Substitutions in a minibinder against a Bacillota tetratrico peptide repeat protein

The target is a tetratrico peptide repeat group 5 domain-containing protein from Bacillota.

Target sequence: MGEESLAVPYYKKAITLGLPKDELQGAYLRLGSTYRTLGLYDESKETLKEGISKFPHNKALQTFYAMTLYNLNEHSKAVDLLLNCLVQTTSDPEIKLYKKAIEFYSDKLDHVWK

Starting binder sequence: MNAKELRQLPIEDFMKVIERAGDKLEAEVEAESANGEPDSDELKQKAVVILKVLGSRFGLGEPTEAEEEALIEIAN

Computed backbone of the complex, before any changes:
Amino acid sequence: MGEESLAVPYYKKAITLGLPKDELQGAYLRLGSTYRTLGLYDESKETLKEGISKFPHNKALQTFYAMTLYNLNEHSKAVDLLLNCLVQTTSDPEIKLYKKAIEFYSDKLDHVWK
Amino acid sequence: MNAKELRQLPIEDFMKVIERAGDKLEAEVEAESANGEPDSDELKQKAVVILKVLGSRFGLGEPTEAEEEALIEIAN
């Protein structure tokens, strides 16, 4: 476990050095994931938010961001994000049939429709 | 050492190889900064190699064998 904390400086230096676009996405994911596994949830959240800001269509970044939101007790936001990631990435035809419903309910899961 | 041997290293020894590679890259970055240009594509590719091989031991991606061999060369 202490060995994974040693990875943080290398990820940070790589980002600072400047990386090609495809590799920069991976650096944000690695750093954000590593902060999360170390329990540094605020650092993870900020890192993954910055990565998503630069790469808004990267669903892996969004998936790892949702994990960190879970650790911060933002469970509804985490589920909302993951449901949207699911419908946007799925090739399953049964899930696709219900895409609009999933998108509509994703941020309203606690609502009771009377 | 080759890619197979690198993959089989205990985590403590693996991190020593990563440390050697990182130290050598840092020295090259400092040397190129002193000459006024720290932005070479070669230095950036070395950083990518270190990042990918390091991450793989924690489940964060899969490097190619060529990238593993490149890490070993950087550490050399």

All structures and binding outcomes described here come from computational prediction, and none has been measured experimentally.

Step 1 introduces K52R into helix 3 of the starting design, which serves as the first baseline, and the variant is predicted to bind far more weakly. Binder K52 only grazes target E23 and R30. With arginine the binder cannot be placed reliably on the target, so the contacts do not explain why a substitution that conserves charge costs so much. K52 is retained.

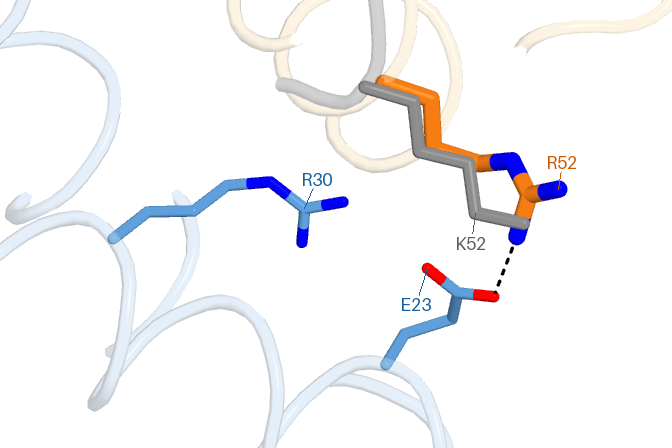
K52R beside target E23 and R30, with the old side chain in gray, the new one in orange and target residues in blue. These views use one predicted model apiece and draw its polar contacts as dashes; the text counts only contacts that most of the models share.

Step 2, A47V+F58H, gives a much poorer predicted binder and is not kept. Both positions lie in helix 3, where A47 rests against target A14 and F58 against target E4. The variant has no dependable binding geometry. Valine may crowd a close fit between two alanines, or histidine may offer too little nonpolar surface, but the two effects cannot be separated.

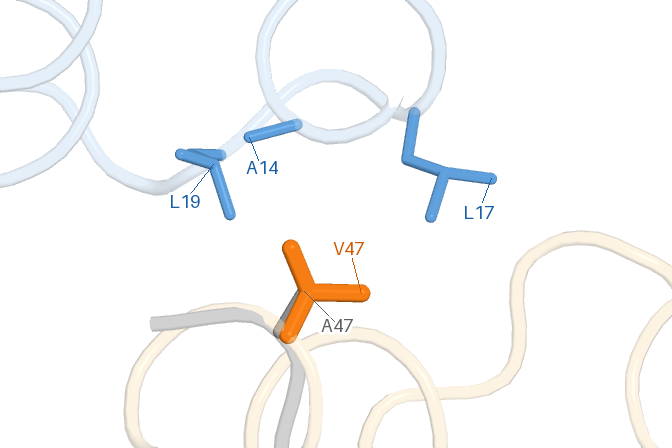
A47V with target A14, L17 and L19.

With E12K+L51E, in step 3, the design is predicted to bind more tightly. In helix 3, L51 lies against target Y11, A27 and R30; glutamate preserves these contacts, adds target A14 and forms a salt bridge with R30. In helix 2, E12 has no persistent partner, whereas K12 brushes target E3. Elsewhere, binder K44 loses its contact with target L17. Each substitution places a charge near an opposite one on the target, and either could account for the gain. The pair enters the baseline.

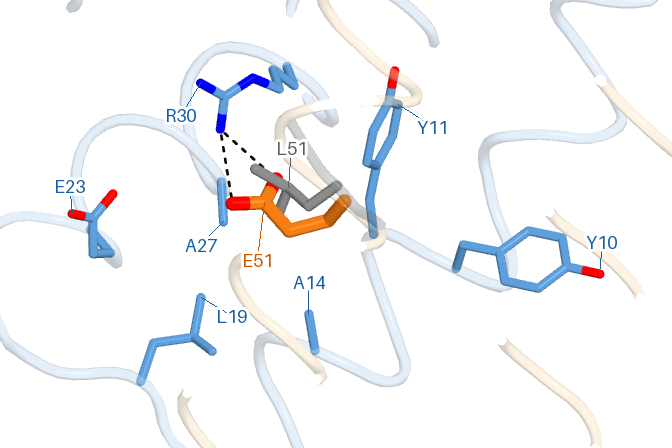
L51E among target Y10, Y11, A14, L19, E23, A27 and R30.

Step 4 tests E19W+K52Y, which is predicted to bind much more weakly than this baseline. Before the change, E19 in helix 2 makes marginal contact with target Y10, while K52 now forms a salt bridge with target E23 and leans on target R30. No reliable complex emerges afterward. Losing the salt bridge and accommodating bulky aromatic rings are both possible costs, and neither substitution is carried forward.

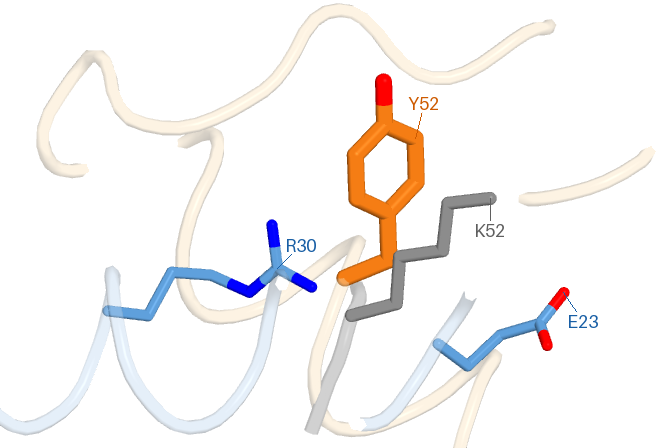
K52Y next to target E23 and R30.

In step 5, I11G+L60E yields a far poorer predicted binder and is set aside. I11 in helix 2 contacts target E3, and L60, in the loop after helix 3, sits against target R30 and S33 with a backbone hydrogen bond to R30. The variant's position on the target is too uncertain to assign new contacts. Glycine removes a packing side chain and tends to destabilize helices, while glutamate puts a charge where leucine supplied nonpolar surface; either might be responsible.

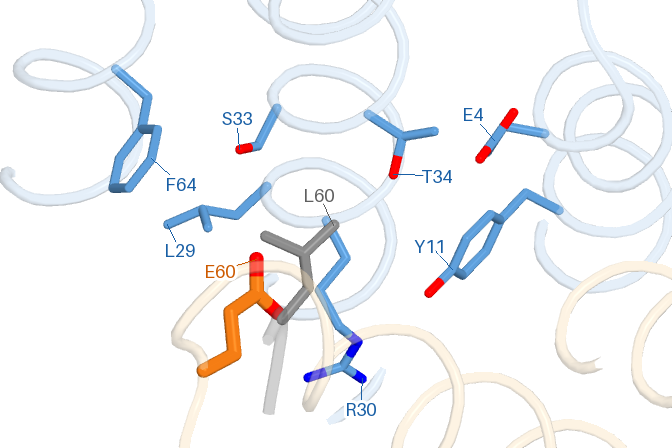
L60E with nearby target residues, including L29, R30, S33 and T34.

Step 6 makes F58I alone, and the design is predicted to bind far more weakly. In the baseline, the ring of binder F58 lies against target E3 and E4, whereas the isoleucine variant has no well-defined binding mode. Since isoleucine is also hydrophobic, the result suggests that the reach or flat shape of phenylalanine matters. That would also fit step 2, although it does not clear A47V. F58 stays.

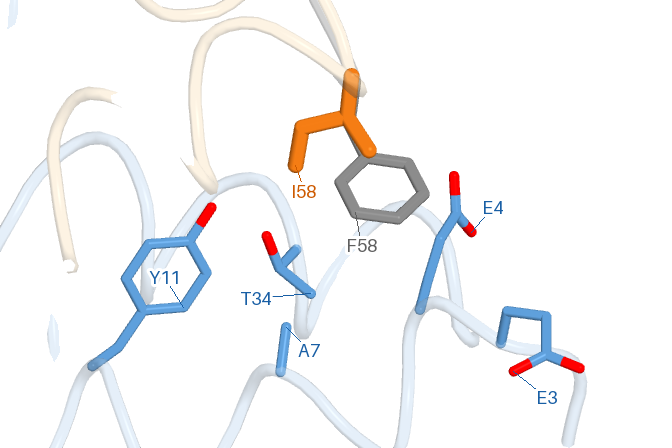
F58I near target E3, E4, A7, Y11 and T34.

Step 7 combines E19K+D39V and produces a better predicted binder, which becomes the baseline. Binder position 19 remains at the fringe of target Y10 with either charge. In the loop before helix 3, D39 scarcely reaches target L17, but V39 packs against it. Replacing a carboxylate with a nonpolar group beside a leucine is a plausible source of the gain, though this step does not isolate it.

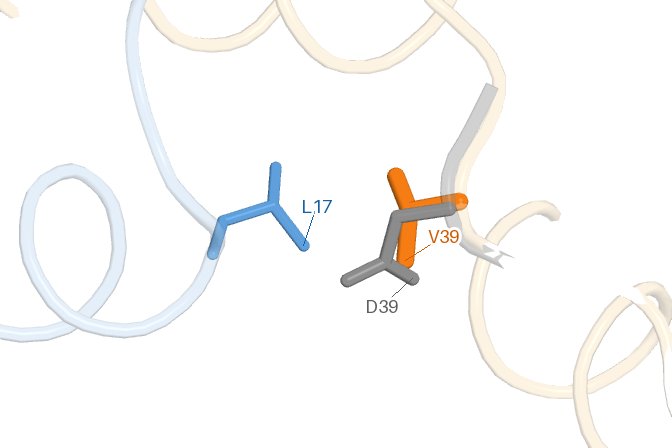
D39V beside target L17.

E51I, in step 8, is predicted to bind more tightly and is adopted. Binder I51 keeps the contacts that glutamate made with target Y11, A14 and A27, but gives up the salt bridge to target R30. That charge pair is evidently dispensable. A site lined by a tyrosine and two alanines probably suits a compact, branched hydrophobic side chain, which avoids the cost of partly burying a charge.

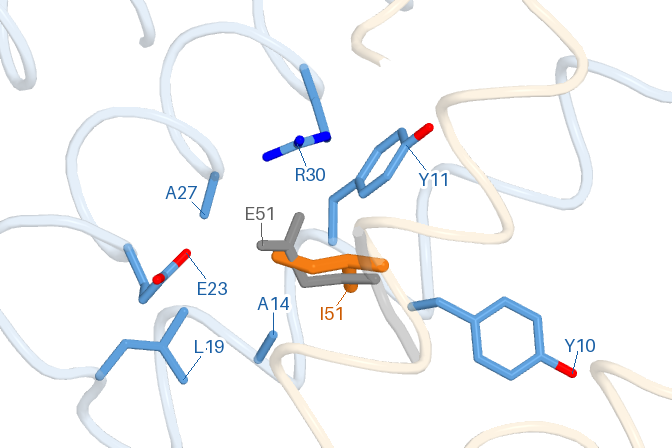
E51I within the target site that includes Y11, A14, A27 and R30.

Step 9 introduces L60W, and the result is a poorer predicted binder. Tryptophan retains the loop's contacts with target R30 and S33, including the backbone hydrogen bond, and extends to target L29 and F64. Binder I51 gains a backbone hydrogen bond to target R30, and binder F58 reaches target A7. However, binder A47 parts from target A14, and I51 from target A27. The large ring may shift helix 3 out of its close fit, at a cost that the added contacts do not repay. The baseline keeps L60.

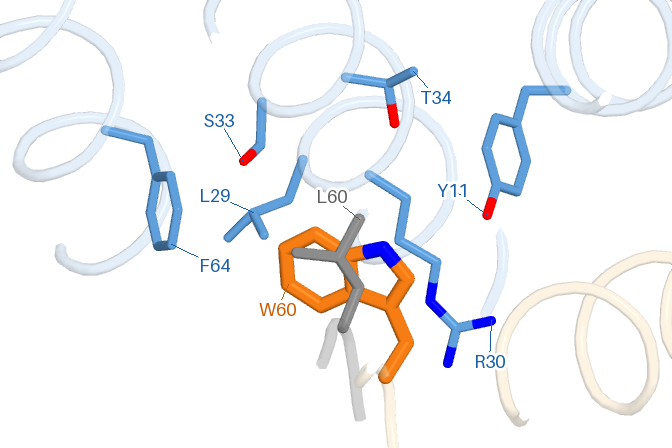
L60W with target Y11, L29, R30, S33, T34 and F64.

In step 10, E42K+L43Q leaves predicted binding about the same. Both positions are early in helix 3: residue 42 has no lasting target contact in either form, and residue 43 only skims target L17 as leucine or glutamine. A hydrogen bond appears between binder K44 and the backbone of target G18, without evident benefit. The baseline is unchanged.

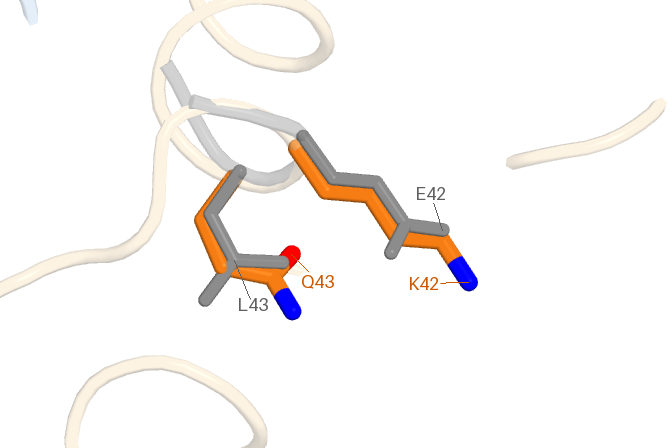
E42K+L43Q on the binder, with no target residue close enough to be drawn.

The step 11 variant, L25A+I51L, is predicted to bind more weakly and is dropped. Position 25 in helix 2 makes no stable target contact before or after. At position 51, leucine keeps target Y11 but exchanges target A14 and A27 for R30. Binder V29 and V39 also lose target L17, and binder A47 loses target A14. A hydrogen bond from binder K44 to target G18 and a salt bridge from binder K52 to target E23 apparently do not compensate. Leucine may fit less well than its isomer, although L25A could also disturb the binder's own fold.

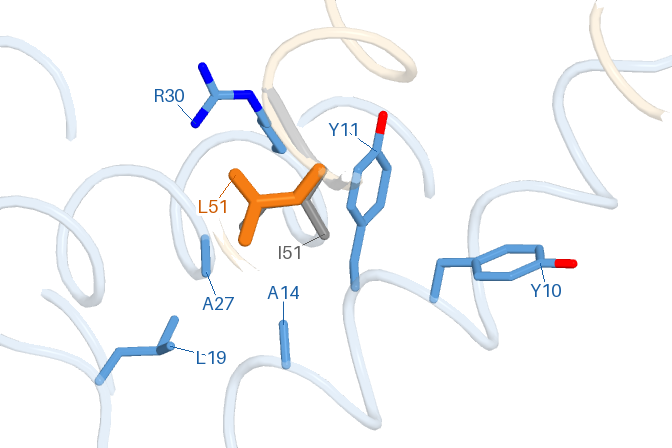
I51L among target Y10, Y11, A14, L19, A27 and R30.

Step 12, V48I+T64S, gives a comparable predicted binder. V48 in helix 3 meets target L19 and E23, and the additional carbon of isoleucine extends this patch to target P20. Binder K44 again bonds to the backbone of target G18, while binder loop position 64 has no consistent partner as threonine or serine. There seems to be room for a slightly larger residue at position 48, but the pair is not taken forward.

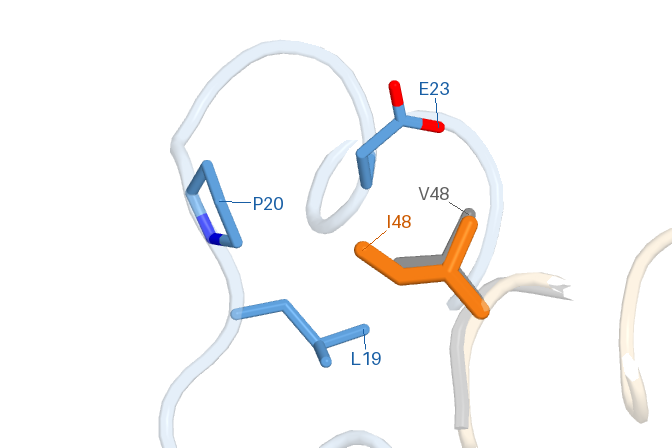
V48I beside target L19, P20 and E23.

With I11V, in step 13, the design is predicted to bind about as tightly as the baseline. Valine contacts target E3 as isoleucine does, so a smaller branched side chain appears sufficient at this point on helix 2. The outcome does not settle whether removing the side chain altogether caused the loss in step 5. I11 is retained.

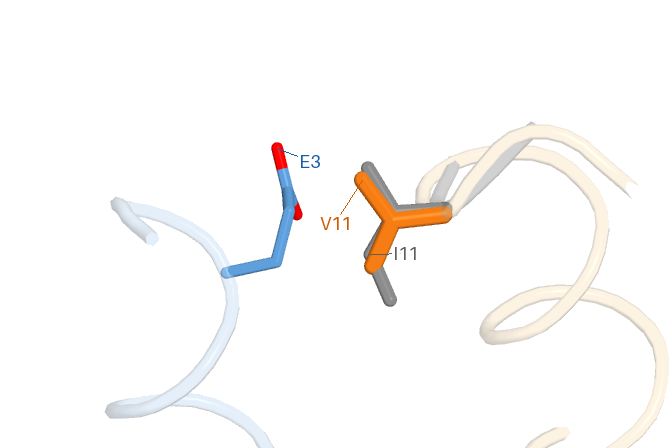
I11V next to target E3.

Step 14 applies K19E+L43E, with little change in predicted binding. Binder residues 19 and 43 stay in glancing contact with target Y10 and L17, respectively. Restoring glutamate at position 19 has no apparent cost, which points toward D39V as the useful part of step 7, with the reservation that L43E is also present. The baseline stands.

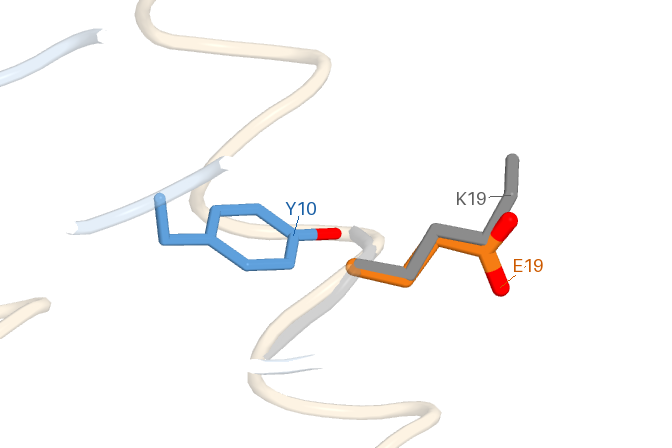
K19E with target Y10.

In step 15, K52Y alone makes neither a better nor a poorer predicted binder and is not adopted. In this baseline K52 touches target E23 and R30 only lightly; tyrosine packs against both, and binder K44 gains its hydrogen bond to target G18. This tolerance casts suspicion on E19W in step 4. The comparison is imperfect, however, because K52 formed a salt bridge in that earlier baseline and may have mattered more there.

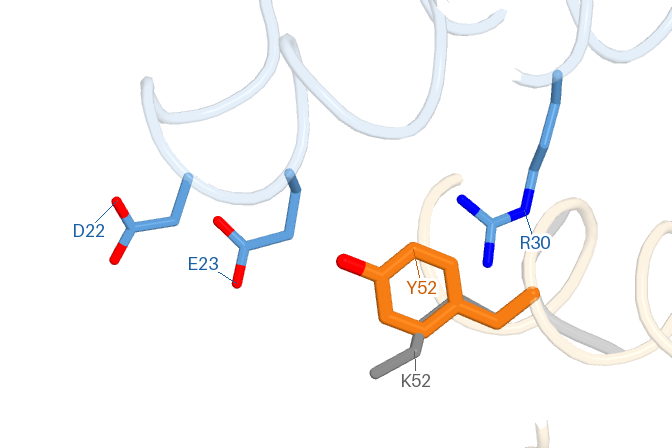
K52Y near target D22, E23 and R30.

Step 16 places E26D+V29F in helix 2, and predicted binding is essentially unaltered. The shorter aspartate still forms the salt bridge with target K13, and phenylalanine takes over valine's contact with target L17. Each position keeps its chemical character, one acidic and one hydrophobic, which may explain why the changes in size are tolerated. E26 and V29 remain in the baseline.

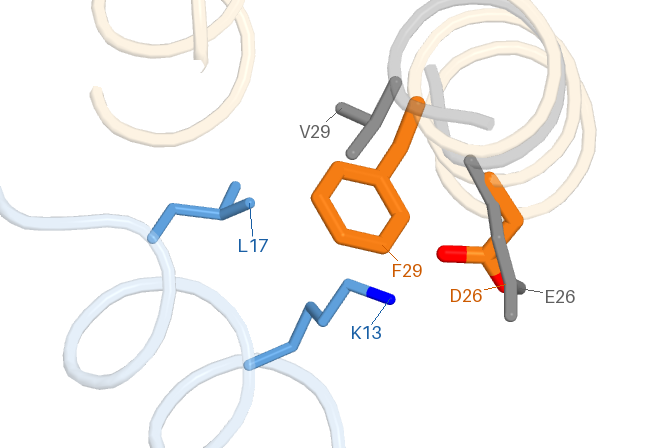
E26D+V29F with target K13 and L17.

K4E+I51L, tested in step 17, is a poorer predicted binder and is not retained. Binder position 4, in helix 1, has no regular contact with the target in either form. L51 keeps target Y11 and A27 and adds R30, but both it and binder A47 lose touch with target A14. Steps 11 and 17 thus share I51L, the loss of packing at A14 and a weaker prediction, despite different accompanying substitutions. The likeliest reading is that isoleucine, which branches closer to the backbone, fills this site better than leucine.

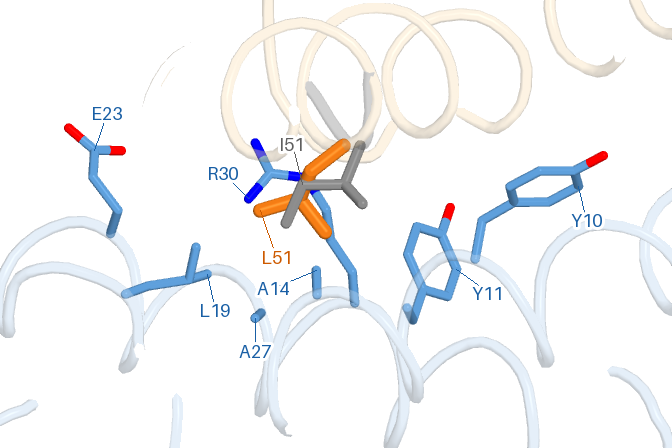
I51L with surrounding target residues, including Y11, A14, A27 and R30.

Step 18 joins D41A+V48I, and the variant is predicted to bind with much the same strength as the baseline. Position 41 in helix 3 has no sustained target contact with either side chain. Binder I48 again adds target P20 to its contacts with L19 and E23, binder K44 bonds to the backbone of target G18, and binder F58 loses target E3. As in step 12, the wider contact brings no net gain, and neither substitution is kept.

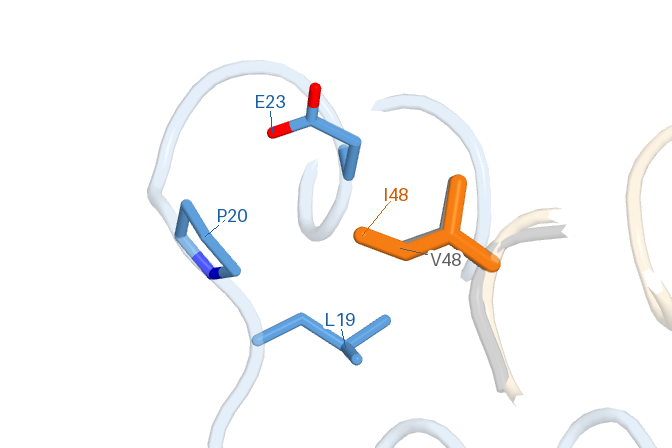
V48I alongside target L19, P20 and E23.

Step 19 introduces L60Y, which is a similar predicted binder to the baseline. Tyrosine preserves leucine's packing against target R30 and S33 and the backbone hydrogen bond to R30, and adds hydrogen bonds to target E4 and S33. Unlike tryptophan, it leaves the helix 3 contacts intact. The new bonds may do little more than replace bonds to water, and L60 is kept.

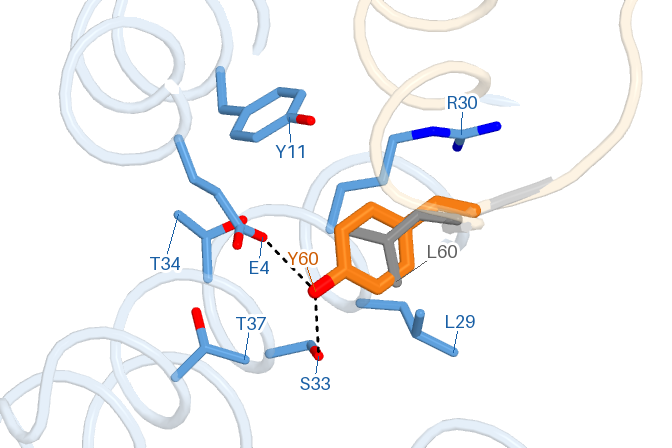
L60Y with neighboring target residues, including E4, R30 and S33.

The best design overall is the baseline established in step 8. It carries E12K+E19K+D39V+L51I relative to the starting design and is predicted to bind far more tightly, with a confidently modelled interface.

Final binder sequence: MNAKELRQLPIKDFMKVIKRAGDKLEAEVEAESANGEPVSDELKQKAVVIIKVLGSRFGLGEPTEAEEEALIEIAN

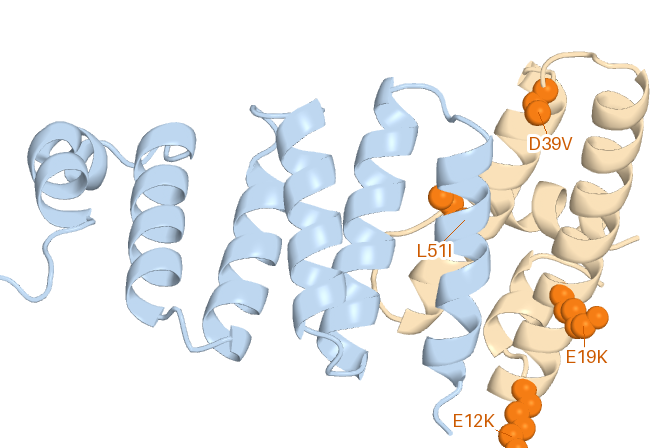
The final complex, with the target in pale blue, the binder in pale orange and the side chains that differ from the start as orange spheres.

The predictions favor a binder whose helix 3 lays closely fitting hydrophobic side chains across the target helices. At binder position 51, isoleucine is the preferred residue against target Y11, A14 and A27, ahead of glutamate and probably of leucine. Around it, the small binder A47 meets target A14, binder L54 (never varied) covers target A7, Y10 and Y11, and valine or isoleucine at position 48 meets target L19 and E23. Position 58 favors phenylalanine against target E3 and E4, and loop position 60 accepts leucine or tyrosine against target R30 and S33.

Around this core, the favored design offers nonpolar residues at binder positions 29 and 39 to target L17, an acid at position 26 to target K13, and isoleucine or valine at position 11, together with K12, to target E3. Binder M15 and I18, also never varied, contact target L6 and Y10. The predictions argue against F58I, L60W and, at least in the starting design, K52R. A47V, F58H, I11G, L60E and E19W appear only in strongly disfavored pairs and so warrant caution. Overall, the models favor preserving the snug packing around target A14 over adding bulk or hydrogen bonds at the rim.